The target is an SMI1/KNR4 family protein from Flavobacteriaceae, and the binder is a nanobody.

Target sequence: MPFPLEEKYITETESELNVKFPSEFKNRMIKSNGGELLISGKFEFELYPFFDKSDRKRISRTCNHIGLETKNAREWNGFPENGIAIGADGFGNQLILTHNGNGNLTDELYFTESRDTTSGKNS

Starting nanobody: DVQLVESGGGLVQPGGSLRLSCAASGFISSLKKTGWFRQAPGKEREFIGAIRTRSGNQYYEVSEKGRFTISRDNSKNTLYLQMNSLRPEDTAVYYCAATRRVYSPHDFEYWGQGTLVTVSS

Here is the predicted structure of the unmutated complex.
């Protein structure tokens, strides 16, 4: 149930993570901060929102934000060093954007397993 | 709000089969994932499997693959667990769970009260 997002909150996350998100991704998130994404007709992901500090309701609704989820994911073995976690499928997989060390995230989407579970790990 | 009610538990002999049901009611249009857990006496609650509401994609705990099947009847808002080849170690309280958020594989927001399955000769 995403809300529109002011771009300044994207900029805050960019500063925190020392990255720049692709323009197409930012434009999508400004219109709807989060929401579902279906890739190749079968891979269903929920996008993490950007943290929106504009009021208490937005703060509460965006507590599972890209910044927090990326920090948590980086604690797992095998998460890409230059990766930003942008979504989850509910089965332990994450949707990731990456960069080549320059901080400029590309439009290429990667799937990776981020395990904080005792089950579902085998692919 | 969302309410989940399990049914279909009972006493069954080893090698038998049982189908559990979970009826969902309330504000269910926002649910994105539903699943089954169980808790045997003296043990931690364990995940069995789940299904994504819209796509129907399923995920199972590896040890339960092939014996247990999850299905959902969208017209009745009912989740099922078909359990075959039951063993005494399957004795547990079985819980239905659901969530509006899929950020974590095992975090569920809503829980039923559970239904007891006893597998004994």

The target's site is largely acidic. Its strands carry Glu36, Lys42, Glu44 and Glu46, its loops add Tyr48 and the stretch from Asp89 to Gly92, and a helix supplies Glu69. Numbering is sequential along each chain, not by an antibody scheme. Nothing here is measured: structures and outcomes are all computed.

## Mutant 1

The binder receives Arg52→Leu + Asn57→Ser + Val102→Leu + Tyr103→Leu. Arg52 forms salt bridges with target Glu36 and Glu44, and Asn57 hydrogen-bonds to the target's Lys42 backbone. Val102 and Tyr103 both rest against target Glu46.

Carrying these substitutions, the binder is predicted to bind worse than the starting design, which remains the incumbent. No reliable pose emerges. Lost polar contacts may be responsible, but no single substitution can be blamed.

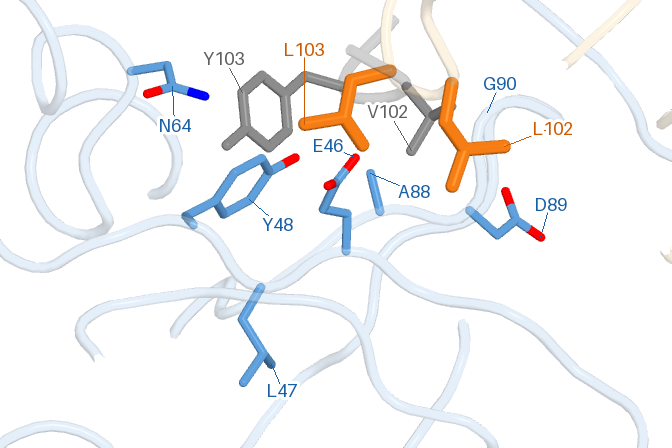
Tyr103→Leu and Val102→Leu near target Glu46, Tyr48 and Asp89, with old side chains gray, new ones orange and target residues blue. Only one of the repeated predictions is pictured each time, with dashes for its possible hydrogen bonds; only those that persist from model to model count as bonds in the text.

## Mutant 2

Ser55→Thr alters a CDR2 residue that hydrogen-bonds to target Glu44. With threonine in place, predicted binding rises. The hydrogen bond survives and the residue now also packs against Glu44, so the added methyl group probably improves the fit. This mutant becomes the incumbent.

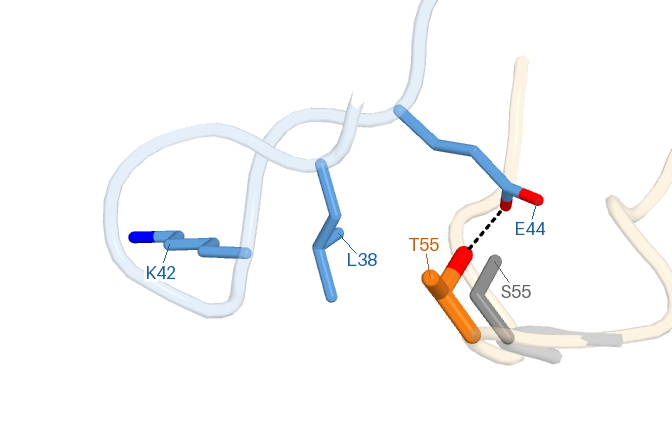
Ser55→Thr beside target Leu38, Lys42 and Glu44.

## Mutant 3

Consider His106→Tyr, at a CDR3 position with no lasting target contact. It tends to leave modelled binding alone and is not kept. Tyrosine finds no steady partner either, which may explain the indifference.

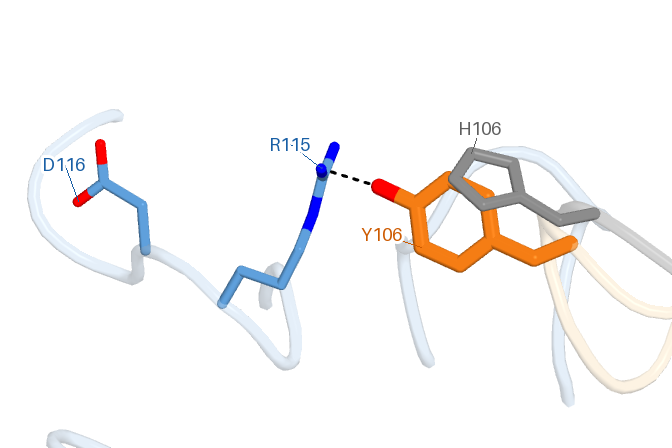
His106→Tyr with target Arg115 and Asp116.

## Mutant 4

CDR3 takes Val102→Leu + Ser104→Arg + Pro105→Gln + His106→Tyr. Val102 contacts target Glu46, Asp89 and the Gly90 backbone, while Pro105 lies against target Phe91, Gly92 and Asp116. Ser104 only grazes the target, and His106 has no stable partner.

After these substitutions, the binder is expected to bind tighter, and all four pass into the incumbent. Leu102 adds packing against target Gly90 and a hydrogen bond from its own backbone to target Glu46. Arg104 forms a salt bridge with target Glu69, Gln105 still covers target Phe91 and Gly92, and Tyr106 hardly engages. The larger aliphatic group and new charge pair are plausible contributors, though neither is tested alone.

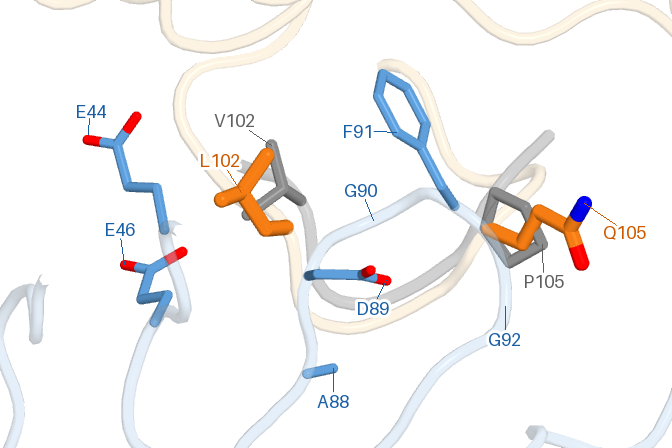
Val102→Leu and Pro105→Gln against target Glu46, Asp89, Gly90 and Phe91.

## Mutant 5

Arg54→Phe replaces a CDR2 side chain that packs against target Glu44 and pairs with its charge. Basically, it pushes predicted binding sharply downward and is discarded. The binder can no longer be placed with confidence, perhaps because an uncharged ring is a poor partner for this acidic patch.

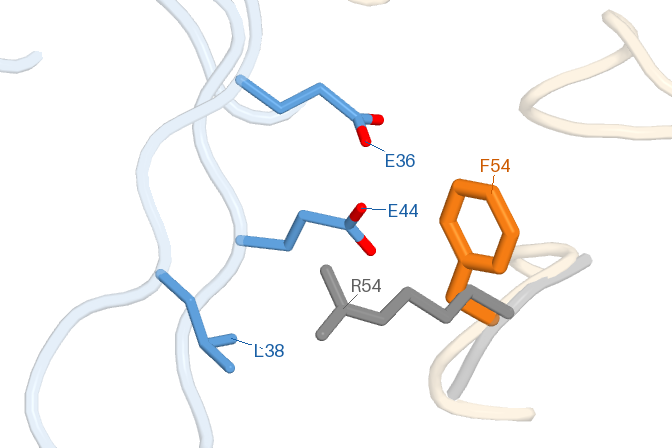
Arg54→Phe, laid onto the earlier design's pose, near target Glu36, Leu38 and Glu44.

## Mutant 6

Leu102→Ile reshapes the residue lying on target Glu46, Asp89 and Gly90. Carrying isoleucine, the binder is computed to bind worse than the incumbent, so leucine stays. Ile102 keeps the backbone hydrogen bond with Gly90 but loses the packing there and the hydrogen bond to Glu46. Branching next to the backbone may fit poorly, as it may for the original valine.

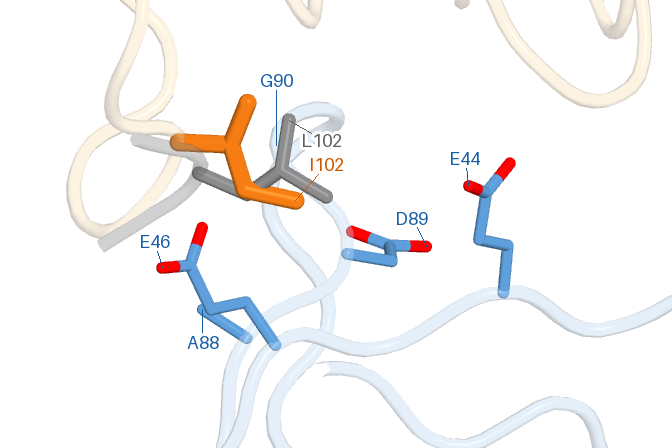
Leu102→Ile among target Glu44, Glu46, Asp89 and Gly90.

## Mutant 7

This mutant combines Arg101→Asn + Tyr103→Leu + Gln105→Met + Tyr106→Glu. Arg101 forms a salt bridge with target Glu46, and Tyr103 spans target Glu46, Tyr48, Pro49 and Asn64. Gln105 meets target Phe91 and Gly92, while Tyr106 just brushes target Thr118.

With these in place, predicted binding falls steeply, and the incumbent stands. There is no dependable pose to inspect. A more negative loop facing an acidic site could hurt, as could losing the ring at 103, but the effects cannot be separated.

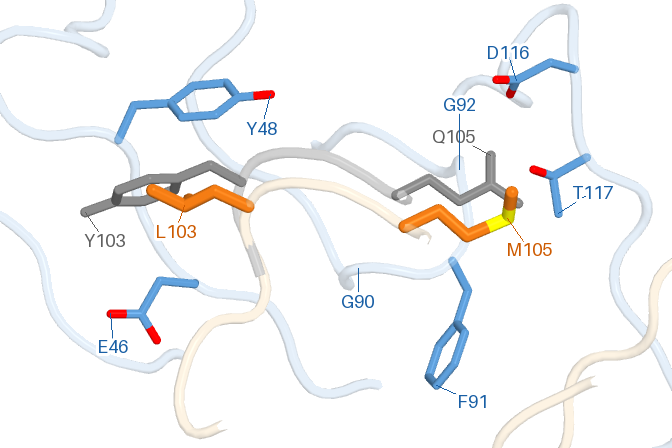
Tyr103→Leu and Gln105→Met near target Glu46, Tyr48, Phe91 and Gly92.

## Mutant 8

Consider Arg52→Lys, where the arginine pairs with target Glu36 and Glu44 and leans on target Phe91. It improves modelled binding greatly and gives the new incumbent.

Lys52 gives up those salt bridges, keeps the Phe91 contact and hydrogen-bonds to the backbone of target Glu44 and Asp89. Binder Asn57 also regains its bond to the target's Lys42 backbone. Since the charge is unchanged, shape is the likely cause: a compact ammonium group may sit between backbone carbonyls more easily than a broad guanidinium.

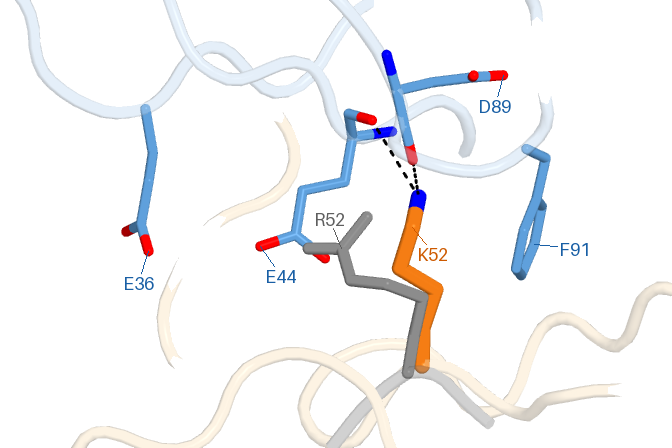
Arg52→Lys among target Glu36, Glu44, Asp89 and Phe91.

## Mutant 9

Thr34→Met changes a CDR1 residue that makes no persistent contact with the target. After the substitution, the binder is expected to bind as before, and threonine is retained. Methionine also stays out of contact, probably leaving the interface undisturbed.

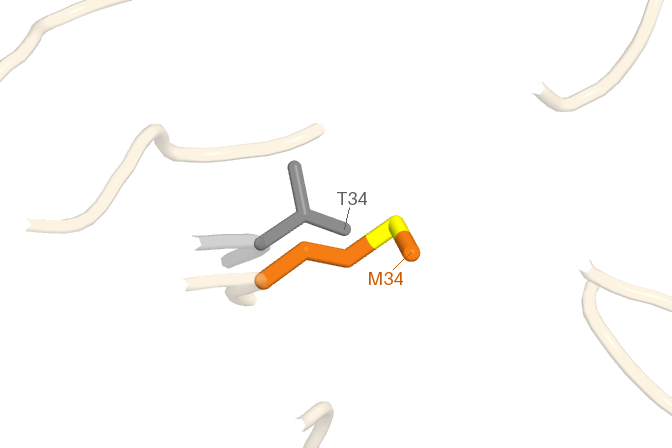
Thr34→Met, with no target residue close enough to draw.

## Mutant 10

Arg101→Asn, now alone, replaces a salt-bridge partner of target Glu46. It pushes computed binding downward, so arginine stays. The short, neutral asparagine scarcely reaches Glu46, which suggests that length and positive charge are useful here.

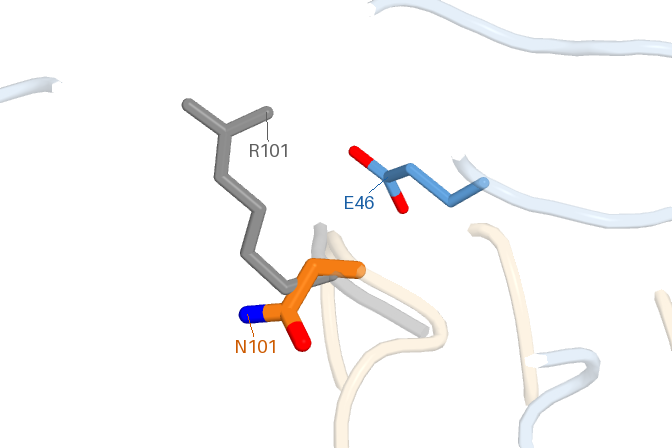
Arg101→Asn beside target Glu46.

## Mutant 11

Leu102→Ile returns in the Lys52 background, where leucine touches target Glu44, Glu46, Asp89 and Gly90. Carrying it, the binder is predicted to bind far worse than the incumbent, and it is dropped.

Ile102 picks up target Glu36 and Phe45 but loses its hold on Gly90. Binder Arg104 parts from target Glu69, and binder Gln105 from target Phe91 and Gly92. The altered branching appears to displace the neighbouring stretch of CDR3.

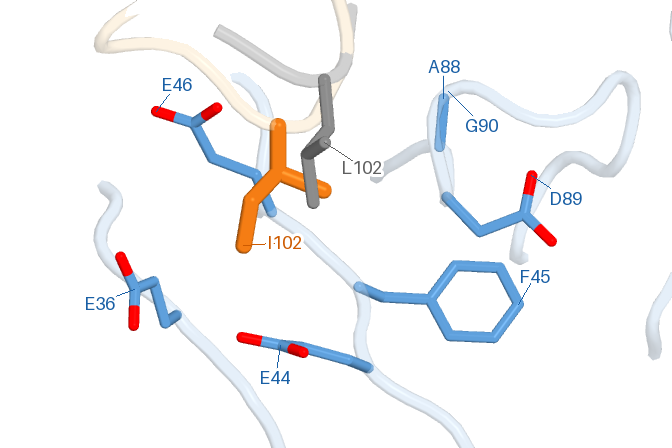
Leu102→Ile with target Glu36, Phe45, Glu46 and Gly90.

## Mutant 12

Asn57→Ser shortens the residue that hydrogen-bonds to the target's Lys42 backbone. With serine in place, predicted binding stays level, and the incumbent is unchanged. Ser57 loses that bond and only skims target Phe91, so the bond seems dispensable.

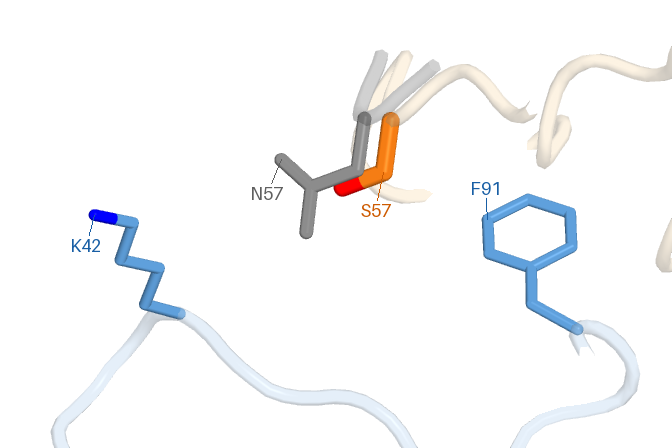
Asn57→Ser near target Lys42 and Phe91.

## Mutant 13

Consider Gln105→Asn, which trims a methylene from the side chain resting on target Phe91 and Gly92. It worsens modelled binding severely, and glutamine stays. The resulting pose is too uncertain for contacts to explain why. Proline also packs here in earlier designs, so length alone is an unlikely answer; asparagine may offer too little nonpolar surface or favor another loop shape.

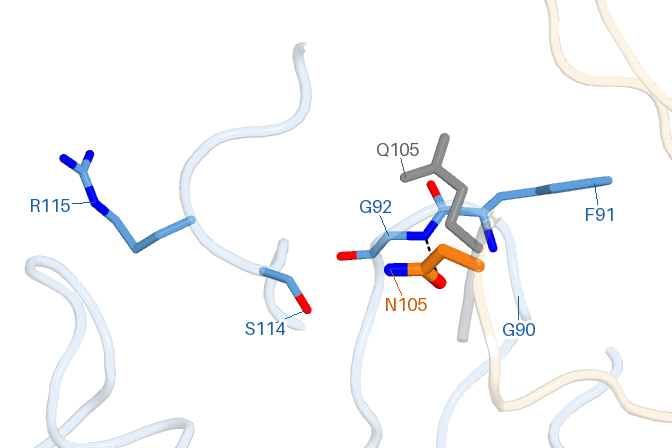
Gln105→Asn beside target Gly90, Phe91 and Gly92.

## Mutant 14

Tyr59→Thr exchanges a CDR2 ring that lies against target Phe91. After this substitution, the binder is expected to bind much as before, and tyrosine is kept. Threonine still touches Phe91, suggesting that the contact needs no aromatic partner.

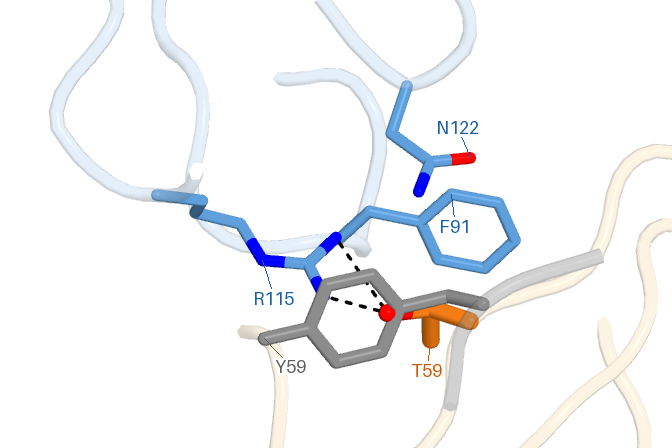
Tyr59→Thr with target Phe91, Arg115 and Asn122.

## Mutant 15

CDR3 takes Arg100→Gln + Tyr103→Gly + Arg104→Ser + Tyr106→Asp. Arg100 grazes target Glu46, Tyr103 covers the patch around target Tyr48, and Arg104 pairs with target Glu69. Tyr106 has no regular partner.

Together they push predicted binding far downward, and none is adopted. No trustworthy pose remains. Lost packing, a more flexible loop and a more negative charge could each contribute.

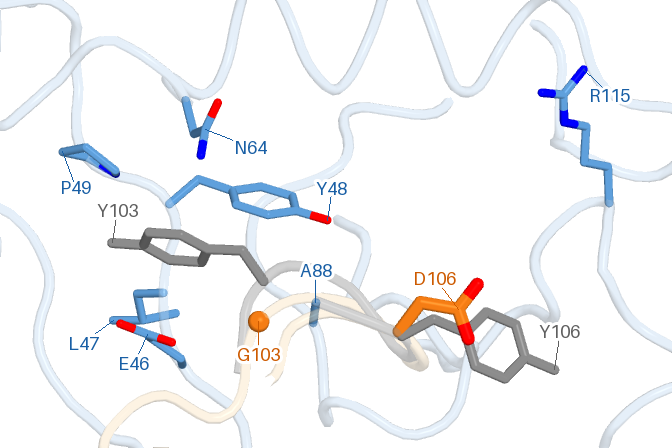
Tyr103→Gly and Tyr106→Asp near target Glu46, Tyr48, Pro49 and Asn64.

## Mutant 16

Tyr59→Val revisits the binder ring that touches target Phe91. Carrying valine, the binder is predicted to bind like the incumbent, which stays. Valine preserves the contact as threonine does, so a smaller side chain appears sufficient.

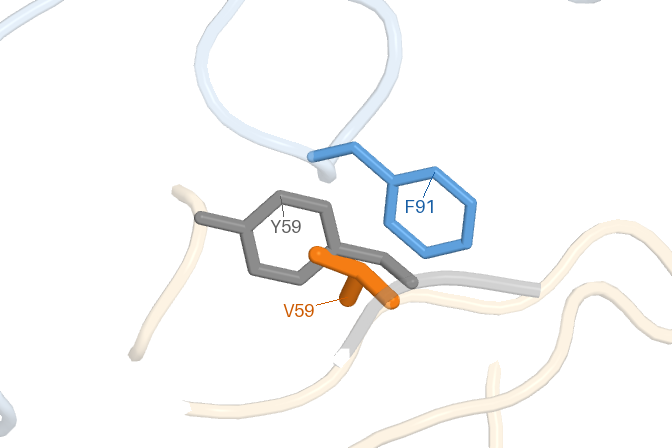
Tyr59→Val beside target Phe91.

## What the target wants

The best design is mutant 8, predicted to bind far better than the start. It carries Arg52→Lys + Ser55→Thr + Val102→Leu + Ser104→Arg + Pro105→Gln + His106→Tyr.

Final nanobody: DVQLVESGGGLVQPGGSLRLSCAASGFISSLKKTGWFRQAPGKEREFIGAIKTRTGNQYYEVSEKGRFTISRDNSKNTLYLQMNSLRPEDTAVYYCAATRRLYRQYDFEYWGQGTLVTVSS

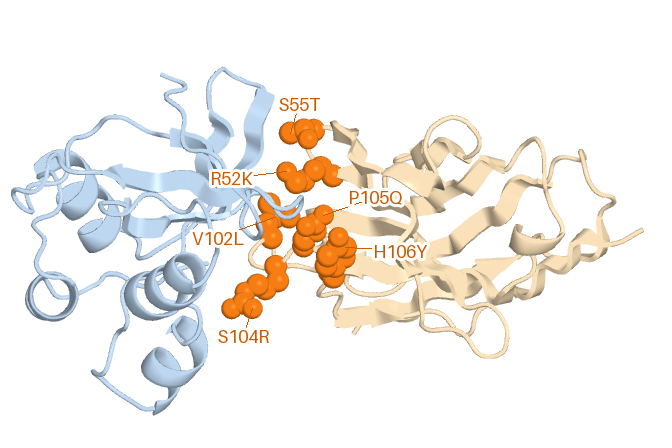
The final complex, with the target pale blue, the binder pale orange and side chains that differ from the start as orange spheres.

The predictions favor positive side chains facing the target's glutamates: binder Lys32 and Arg54 at Glu36, Arg101 at Glu46, and Arg104 at Glu69. Shape matters alongside charge. Binder position 52 does best with lysine, which reaches the target's backbone, and position 55 prefers threonine to serine.

In CDR3, the favored arrangement has Leu102 against target Glu46, Asp89 and Gly90, Tyr103 over the target's Tyr48 patch, and Gln105 on target Phe91 and Gly92. Support for Tyr103 and Arg104 comes only from contacts and combined substitutions. Binder positions 34, 57, 59 and 106 tolerate the single substitutions tried, without gain.

The predictions argue against isoleucine at 102, asparagine at 105, and replacing the arginines at 54 and 101 with the neutral residues tried. They also disfavor combinations that remove Tyr103 while making CDR3 more acidic.